# Mutations in a minibinder against a DUF503 domain-containing protein

The target was a DUF503 domain-containing protein from Spirochaetales.

Target sequence: MVVSMIQLIFEIPDVESIKDKRKIVRSIKDKLHRQFHISAAEVDLQDSLSFAHIGGALVSNSRSFGESVLNKAFTMIEHEAPVRIQDVQIYSEEF

Starting binder sequence: SAEFLKKMTQKEQEAMVEIAKAAIYMYLGLTYAGEEDEEILEEARKNIKEIADQVEETILTAN

Co-folded model of the target and the binder:
Amino acid sequence: MVVSMIQLIFEIPDVESIKDKRKIVRSIKDKLHRQFHISAAEVDLQDSLSFAHIGGALVSNSRSFGESVLNKAFTMIEHEAPVRIQDVQIYSEEF
Amino acid sequence: SAEFLKKMTQKEQEAMVEIAKAAIYMYLGLTYAGEEDEEILEEARKNIKEIADQVEETILTAN
């Protein structure tokens, strides 16, 4: 059993309210869950207007498969979400 | 750079523990979907709890 994890910090340019920021973050979390079966939540920066910090995880039988799913999810966010990636970390632990 | 993302605050560690546990329960729920043998299900529940406890310890001591 392999737990593959992602931490993602991003900026949301031109956001005008915390409500609009939270809507964008929720949309990203929903896509991670529905399209990639990734468990996701905000881990910090909940009160920041312009920045968000999302953590995610999935379980598989293969480090390479699990990290490949997280890389595809990251690529989707980078290309499709109205965000600017600040930092990304993908890592796995075997159990 | 990537090194500052390797170290987590306590708030981040606690959030990642809950995220990882949710992923474990989701994975094992799918694995045992439709299983009707009570002995298999009981062993699965014990194994799930043990793995979740190991993941929690691993994340809380990662830094």
């Amino acid at each position: 059993m392999v737990v593959s994890m992602i931490q993602l910090i991003f900026e949301i340019p031109d956001v005008e309210s915390i409500k609009d920021k939270r809507k964008i973050v929720r949309s990203i979390k929903d896509k991670l869950h529905r399209q990639f079966h990734i468990s996701a939540a905000e881990v910090d920066l909940q009160d920041s207007l312009s920045f968000a910090h999302i953590g995610g995880a999935l379980v598989s039988n293969s480090r390479s498969f699990g990290e490949s799913v997280l890389n595809k999810a990251f690529t989707m966010i980078e290309h499709e979400a109205p965000v600017r990636i600040q930092d990304v970390q993908i890592y796995s632990e075997e159990f | 750079s990537a090194e500052f993302l390797k170290k987590m605050t306590q708030k981040e560690q606690e959030a990642m523990v809950e995220i990882a546990k949710a992923a474990i329960y989701m994975y094992l729920g799918l694995t045992y979907a439709g299983e009707e043998d009570e002995e298999i299900l009981e062993e699965a529940r014990k194994n799930i709890k043990e793995i979740a406890d190991q993941v929690e310890e691993t994340i809380l001591t990662a830094n």

All structures and binding outcomes described here were predicted by computation, and none was measured.

## Design 1: p.Ala20Trp and p.Ile59Thr

In the starting binder, the first parent, Ala20 in helix 2 grazed target Val3 and Ala57, and Ile59 in helix 3 grazed target Met5. Predicted binding was greatly reduced, and the parent was kept. No reliable bound arrangement emerged. Tryptophan may have been too large to fit against the target's strands, although its effect could not be separated from that of Thr59.

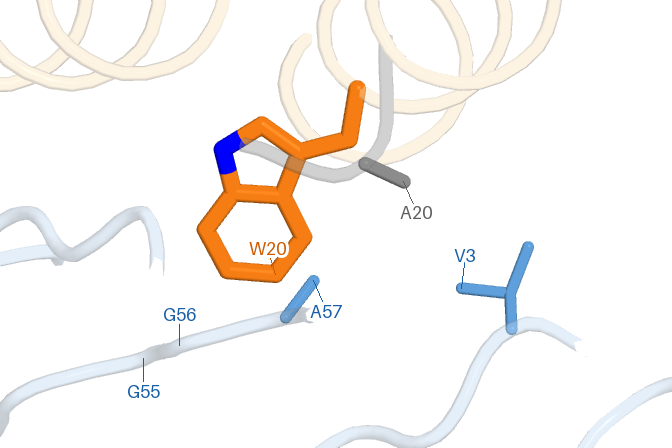
Binder p.Ala20Trp with target Val3, Gly55, Gly56 and Ala57; close-ups show the old side chain in gray, the new one in orange and target residues in blue. The close-ups each come from a single predicted structure, whose polar contacts are dashed; only those that persist from model to model count as bonds in the text.

## Design 2: p.Lys11Leu and p.Ala23Val

In helix 2, Lys11 formed a salt bridge with target Asp44 and a hydrogen bond with Gln46, while Ala23 rested against target Ala57 and Leu58. The pair sharply reduced predicted binding and was dropped. The binder could not be placed with confidence. Leucine cannot make lysine's polar bonds, and branched valine may have crowded the space that alanine occupied.

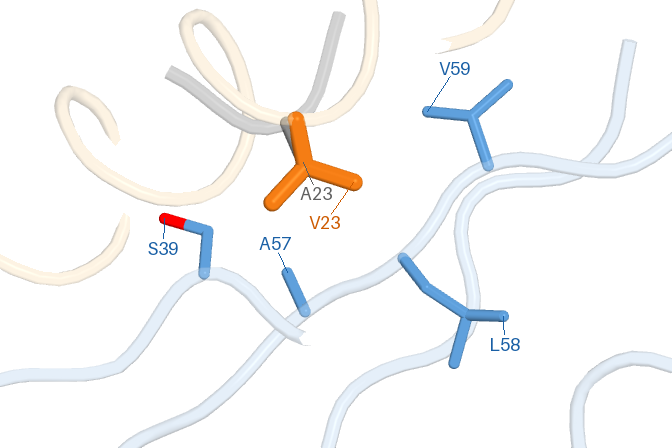
Binder p.Ala23Val, overlaid on the parent's pose, with target Ser39, Ala57, Leu58 and Val59.

## Design 3: p.Ile19Gly and p.Ile51Gln

Ile19 in helix 2 lay across target Ser39, Ala41, Gly55, Gly56 and Ala57, with a backbone hydrogen bond to Ser39. Ile51 in helix 3 contacted target Met1 and Phe95. The parent was retained because predicted binding was greatly reduced. No dependable complex was obtained, plausibly because both mutations removed hydrophobic surface and glycine can also destabilize a helix.

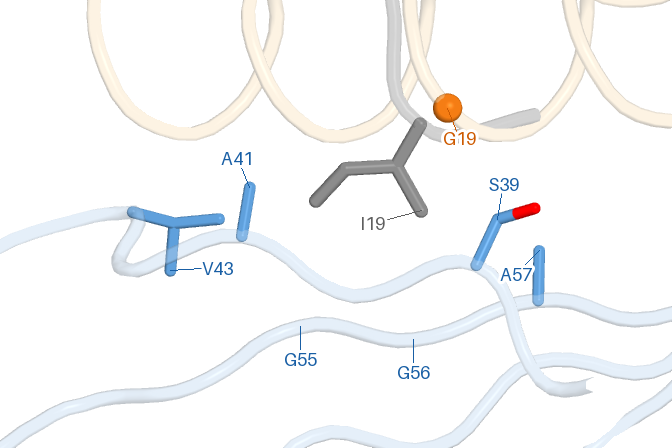
Binder p.Ile19Gly with target Ser39, Ala41, Val43, Gly55, Gly56 and Ala57.

## Design 4: p.Met8Leu and p.Ile59Leu

Met8, in the loop after helix 1, leaned on target Gln7, and Ile59 lightly touched target Met5. Predicted binding was strongly reduced, and neither mutation was kept. The binder's placement became uncertain. The parent's contacts did not explain so large an effect from conservative substitutions.

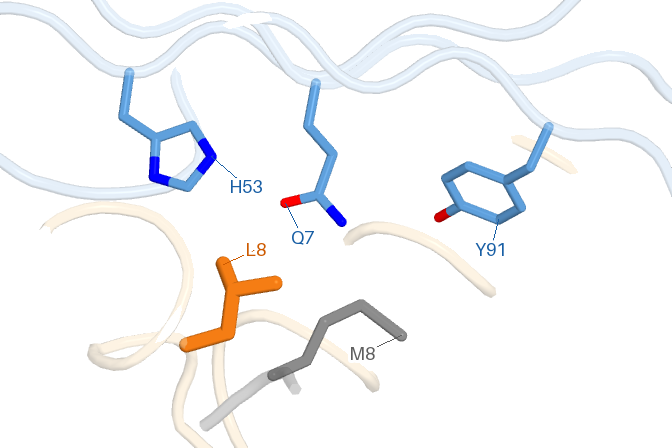
Binder p.Met8Leu with target Gln7, His53 and Tyr91.

## Design 5: p.Met16Thr and p.Ala23Val

Met16 in helix 2 reached target Met5 and Gly55, and Ala23 met target Ala57 and Leu58. This combination reduced predicted binding and was set aside. The binder adopted a different pose, with Thr16 against target Met1 and Phe95, and Val23 against target Val3, Met5 and Glu93. Shortening one side chain while enlarging the other probably spoiled the original fit.

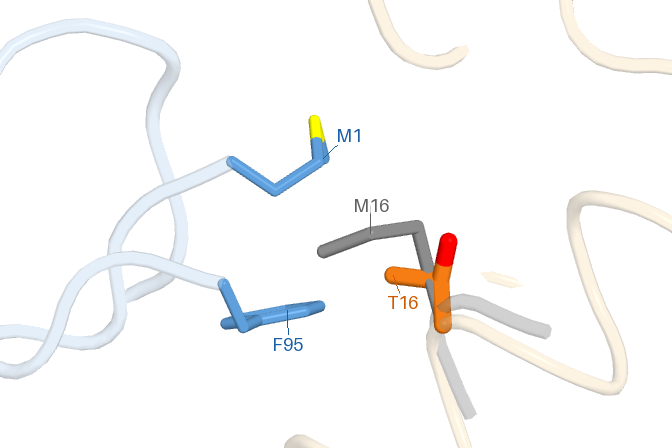
Binder p.Met16Thr, with the parent overlaid on the new pose, beside target Met1 and Phe95.

## Design 6: p.Lys6Leu and p.Ile19Phe

Lys6 in helix 1 contacted target Gln89, including through a backbone hydrogen bond, and Ile19 covered the small residues around target Gly56. With predicted binding greatly reduced, the parent stayed. No convincing pose was found. A rigid phenyl ring may have fitted this patch poorly, though the loss of Lys6 could also have mattered.

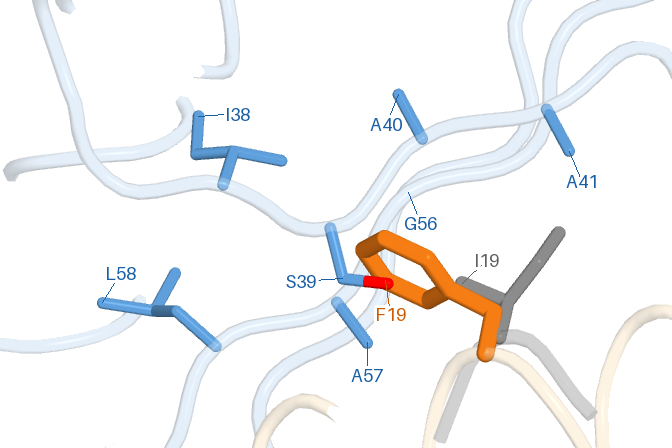
Binder p.Ile19Phe, overlaid on the parent's pose, with target Ile38, Ser39, Ala40, Ala41, Gly56, Ala57 and Leu58.

## Design 7: p.Ala20Val and p.Tyr27Phe

Ala20 only just reached target Val3 and Ala57. Further along helix 2, Tyr27 lay against target Met1 and Val59 and hydrogen-bonded to Asn61. Predicted binding was greatly improved, and this design became the parent.

Val20 settled against target Val3 and Met5, while Phe27 contacted target Met1, Val59 and Ser60 without the hydrogen bond. Binder Phe4 gained contacts with target Met5, Ile6 and Gln7, and binder Thr58 left target Glu93. Fuller hydrophobic packing was a plausible cause, but neither mutation was tested alone.

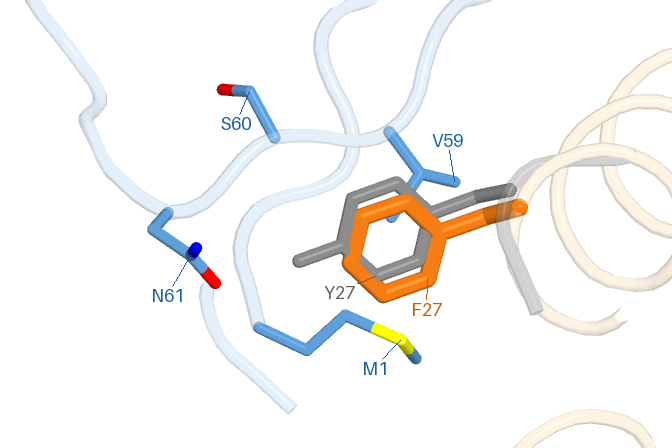
Binder p.Tyr27Phe with target Met1, Val59, Ser60 and Asn61.

## Design 8: p.Ala2Asn and p.Phe27Tyr

Ala2 in helix 1 brushed target Tyr91, and Phe27 sat against target Met1, Val59 and Ser60. The mutations improved predicted binding, and both were carried forward. Asn2 made firmer contact with target Tyr91, while Tyr27 kept target Met1 and Val59 and restored the hydrogen bond to Asn61. Either interaction could have supplied the gain.

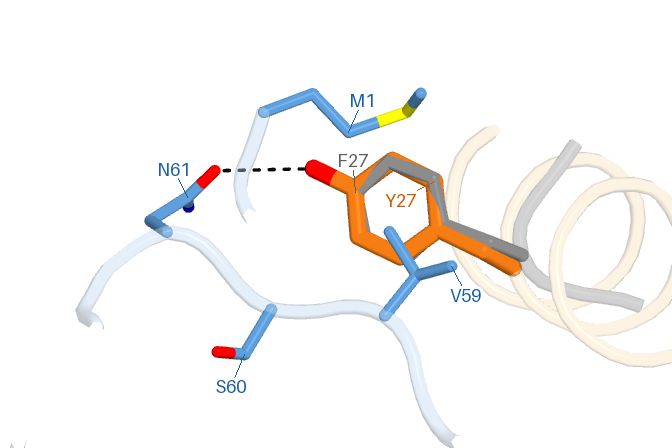
Binder p.Phe27Tyr with target Met1, Val59, Ser60 and Asn61.

## Design 9: p.Phe4Asn and p.Lys7Tyr

In helix 1, Phe4 spanned target Met5, Ile6, Gln7, Gln89, Ile90 and Tyr91, whereas Lys7 scarcely reached target Gln89. Predicted binding was sharply reduced, so the parent stood. Asn4 retained only target Tyr91, Tyr7 found no stable partner, and binder Asn2 moved from target Tyr91 to Glu93. Removing the ring that bridged the target's strands was the likeliest cause.

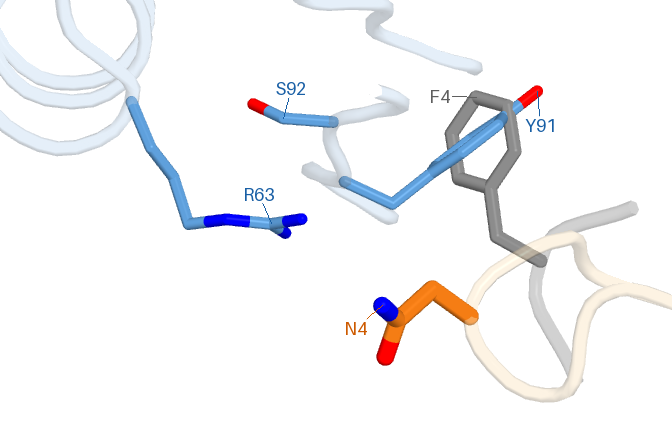
Binder p.Phe4Asn, with the parent overlaid on the new pose, beside target Arg63, Tyr91 and Ser92.

## Design 10: p.Ala22Leu and p.Ala23Val

Ala22 in helix 2 skimmed target Ser39, and neighbouring Ala23 abutted target Ala57 and Leu58. Enlarging both greatly reduced predicted binding, and the design was discarded. It had no well-defined pose. The extra bulk may have held helix 2 away from the target's strands.

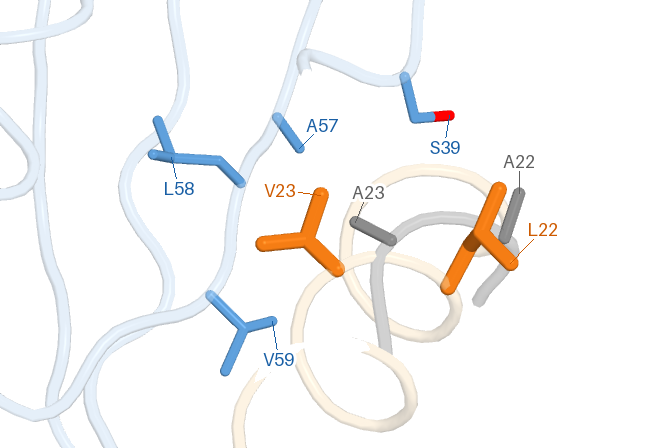
Binder p.Ala23Val and p.Ala22Leu, overlaid on the parent's pose, with target Ser39, Ala57, Leu58 and Val59.

## Design 11: p.Phe4Tyr and p.Lys11Arg

Phe4 covered target Met5 to Gln7 and Gln89 to Tyr91, and Lys11 bonded to target Asp44 and Gln46. Predicted binding was strongly reduced, leaving the parent in place. Tyr4 held only target Gln89 and Tyr91. Arg11 preserved the salt bridge but lost the packing against target Asp44 and the hydrogen bond to Gln46. The added hydroxyl may have been hard to bury, and arginine's broader tip may have fitted less well.

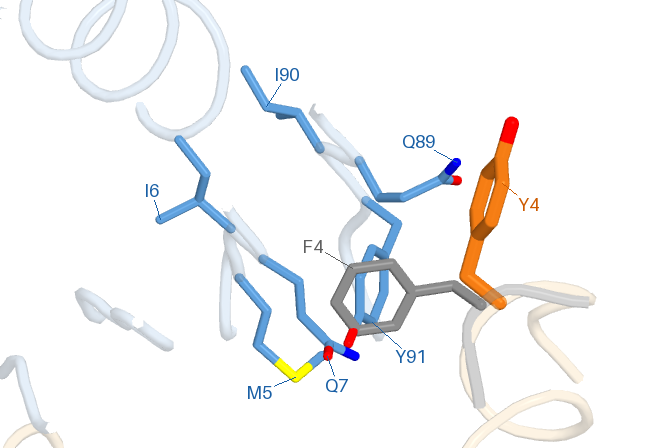
Binder p.Phe4Tyr with target Met5, Ile6, Gln7, Gln89, Ile90 and Tyr91.

## Design 12: p.Ala23Leu and p.Tyr27Phe

Ala23 faced target Ala57 and Leu58, and Tyr27 engaged target Met1, Val59 and Asn61. Together the mutations greatly reduced predicted binding and were not retained. The complex could not be modelled reliably. Because Phe27 had been accommodated in design 7, crowding by Leu23 was the more probable cause.

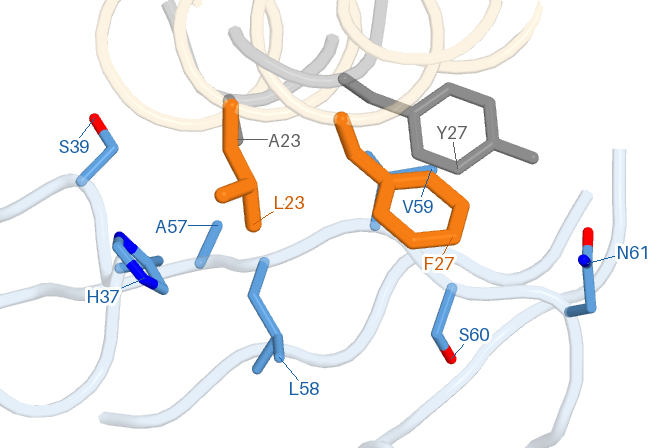
Binder p.Ala23Leu and p.Tyr27Phe, overlaid on the parent's pose, with target His37, Ser39, Ala57, Leu58, Val59, Ser60 and Asn61.

## Design 13: p.Asn2Leu and p.Thr58Ile

Asn2 contacted target Tyr91, and Thr58 in helix 3 rested on target Phe95. Predicted binding was greatly reduced, and the parent remained. Leu2 only grazed target Tyr91, while Ile58 met target Glu93 and Phe95. Binder Leu5 and Lys11 lost packing against target Met5 and Asp44, respectively, although binder Glu12, Ile24 and Met26 gained contacts. These mixed changes offered no clear explanation.

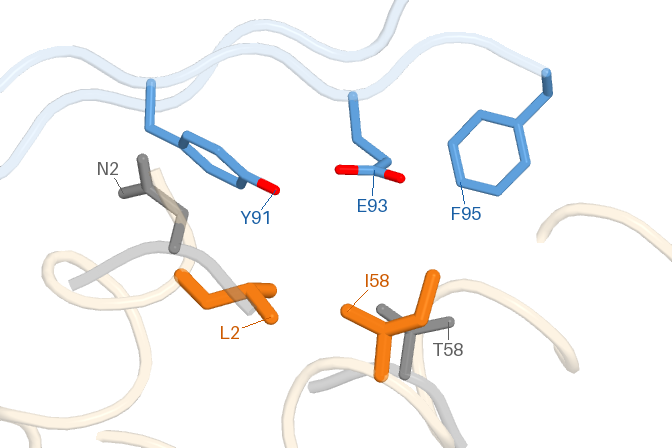
Binder p.Thr58Ile and p.Asn2Leu with target Tyr91, Glu93 and Phe95.

## Design 14: p.Phe4Glu and p.Leu5Phe

Phe4 bridged the target strands bearing Ile6 and Ile90, and adjacent binder Leu5 touched target Met5 and Tyr91. The design showed reduced predicted binding and was dropped. Glu4 kept only target Tyr91, whereas Phe5 reached target Met5, Tyr91 and Glu93. Binder Ser1 gained a backbone hydrogen bond to target Glu93, but binder Asn2 and Met16 parted from target Tyr91 and Val43, respectively. The new ring may have partly offset the loss of Phe4.

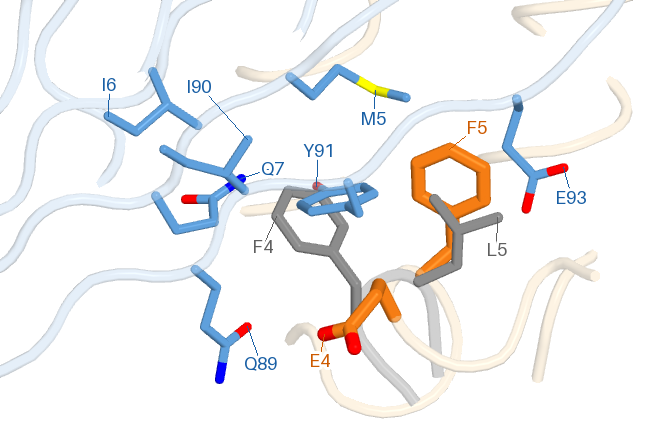
Binder p.Phe4Glu and p.Leu5Phe with target Met5, Ile6, Gln7, Gln89, Ile90, Tyr91 and Glu93.

## Design 15: p.Asn2Ala and p.Thr58Ile

In the parent, Asn2 lay against target Tyr91 and Thr58 against target Phe95. Neither mutation was kept, as predicted binding was sharply reduced. Ala2 hardly reached target Tyr91, and Ile58 contacted target Glu93 and Phe95. Binder Glu12 and Ile51 gained interactions, but binder Leu5 again lost target Met5. The resemblance to design 13 cast suspicion on Ile58, though both designs also lacked Asn2.

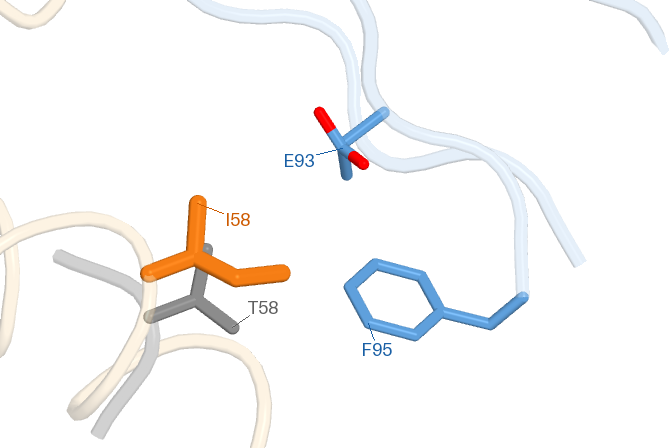
Binder p.Thr58Ile with target Glu93 and Phe95.

## Design 16: p.Lys7Gly and p.Ile24Leu

Lys7 made marginal contact with target Gln89, as did Ile24 in helix 2 with target Val59. Predicted binding was improved, making this design the parent. Gly7 had no lasting target contact, but Leu24 nestled against target Val59. Binder Glu12 gained a hydrogen bond to target His53, Met26 reached target His33 and Ile48 reached target Met1, while Ala23 lost target Leu58. Leucine's shape may have suited the surface better, although a contribution from Gly7 was not excluded.

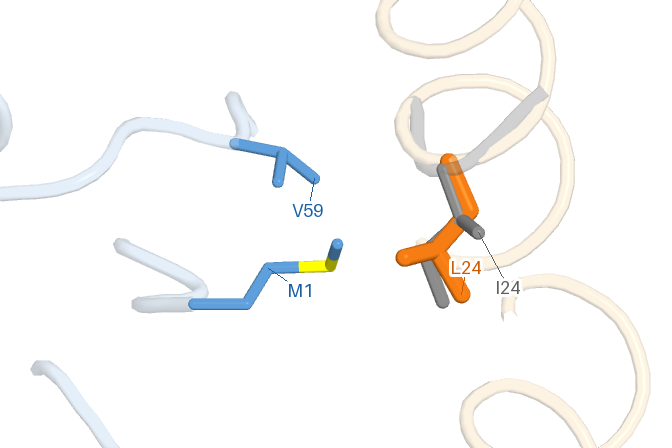
Binder p.Ile24Leu with target Met1 and Val59.

## Design 17: p.Glu12Asp and p.Ala22Val

Glu12 in helix 2 contacted target Val43 and hydrogen-bonded to His53, close to the like charge of target Asp44. Ala22 lightly touched target Ser39. The pair greatly reduced predicted binding and was discarded. The pose shifted, neither new residue held a steady contact, and binder Lys11 lost its packing against target Asp44 and its hydrogen bond to Gln46. Aspartate was perhaps too short to reach target His53, and valine may have disturbed the helix.

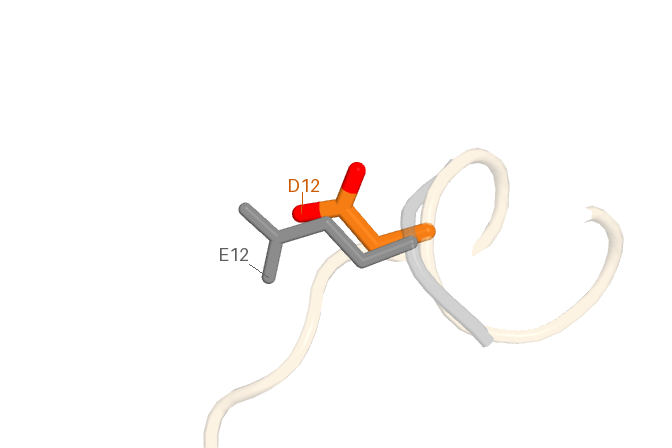
Binder p.Glu12Asp, with the parent overlaid on the new pose and no target residue near enough to draw.

## Design 18: p.Ala23Phe and p.Gln54Asp

Ala23 sat against target Ala57, and Gln54 in helix 3 against target Phe95. Predicted binding was strongly reduced, and the parent was retained. No trustworthy pose resulted. Crowding at position 23 again seemed likely, although every enlargement there had been accompanied by another mutation.

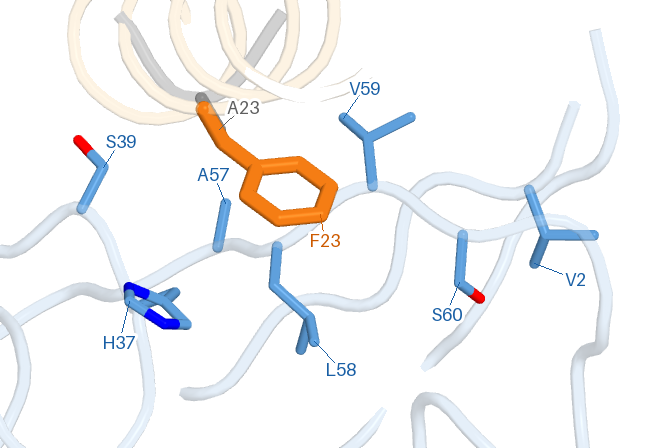
Binder p.Ala23Phe, overlaid on the parent's pose, with target Val2, His37, Ser39, Ala57, Leu58, Val59 and Ser60.

## Design 19: p.Val20Ala and p.Leu30Gln

Val20 contacted target Val3 and Met5, and Leu30 in helix 2 brushed target His37. Predicted binding was essentially unchanged, and the parent was kept. Ala20 only grazed target Val3 and Ala57, Gln30 stayed in faint contact with target His37, and binder Ala23 regained target Leu58. Despite design 7, Val20 therefore appeared dispensable in this background, unless Gln30 compensated for its loss.

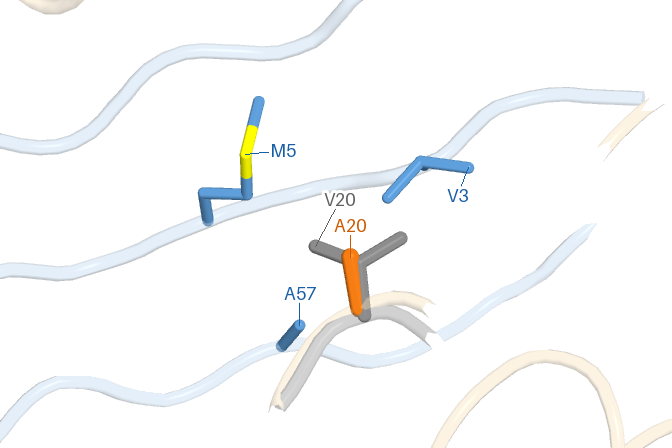
Binder p.Val20Ala with target Val3, Met5 and Ala57.

## Final sequence and interface preferences

Design 16 was the best overall, with predicted binding greatly improved over the start. It carried p.Ala2Asn, p.Lys7Gly, p.Ala20Val and p.Ile24Leu.

Final binder sequence: SNEFLKGMTQKEQEAMVEIVKAALYMYLGLTYAGEEDEEILEEARKNIKEIADQVEETILTAN

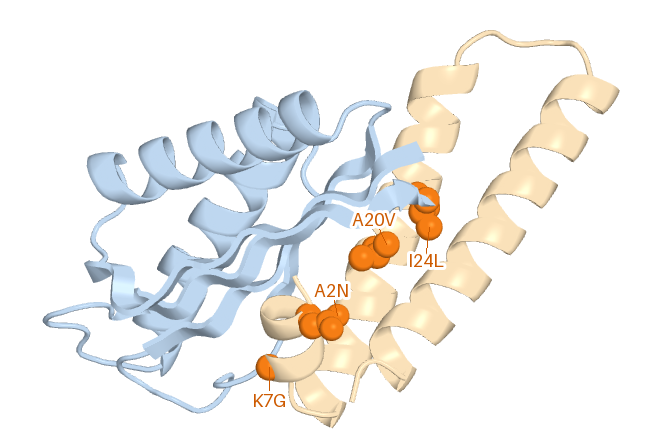
The whole final complex, with the target in pale blue, the binder in pale orange and side chains that differ from the start as orange spheres.

The predictions favored a closely fitted, largely hydrophobic binder face across the target's strands, although paired mutations left individual roles inferred. In helix 2, this meant a long Met16 reaching target Met5 and Gly55, an aliphatic Ile19 over the patch around target Gly56, and a small Ala23 against target Ala57. Leu24 and Tyr27 covered target Val59, with the tyrosine also bonding to target Asn61. Position 20 accommodated valine or alanine.

Around this core, the favored binder placed Phe4 across the target's Ile6 and Ile90 strands, Asn2 beside target Tyr91 and Met8 on target Gln7. Long, charged side chains supplied polar contacts, Lys11 to target Asp44 and Gln46, and Glu12 to target His53. In helix 3, Ile51, Gln54, Val55 and Thr58 surrounded target Phe95.

The predictions disfavored designs that enlarged Ala22 or Ala23, put tryptophan at position 20, replaced Ile19 with glycine or phenylalanine, made Phe4 more polar, or combined Ile58 with loss of Asn2. They also argued against assuming that conservative replacements of Met8, Lys11 or Glu12 would be tolerated.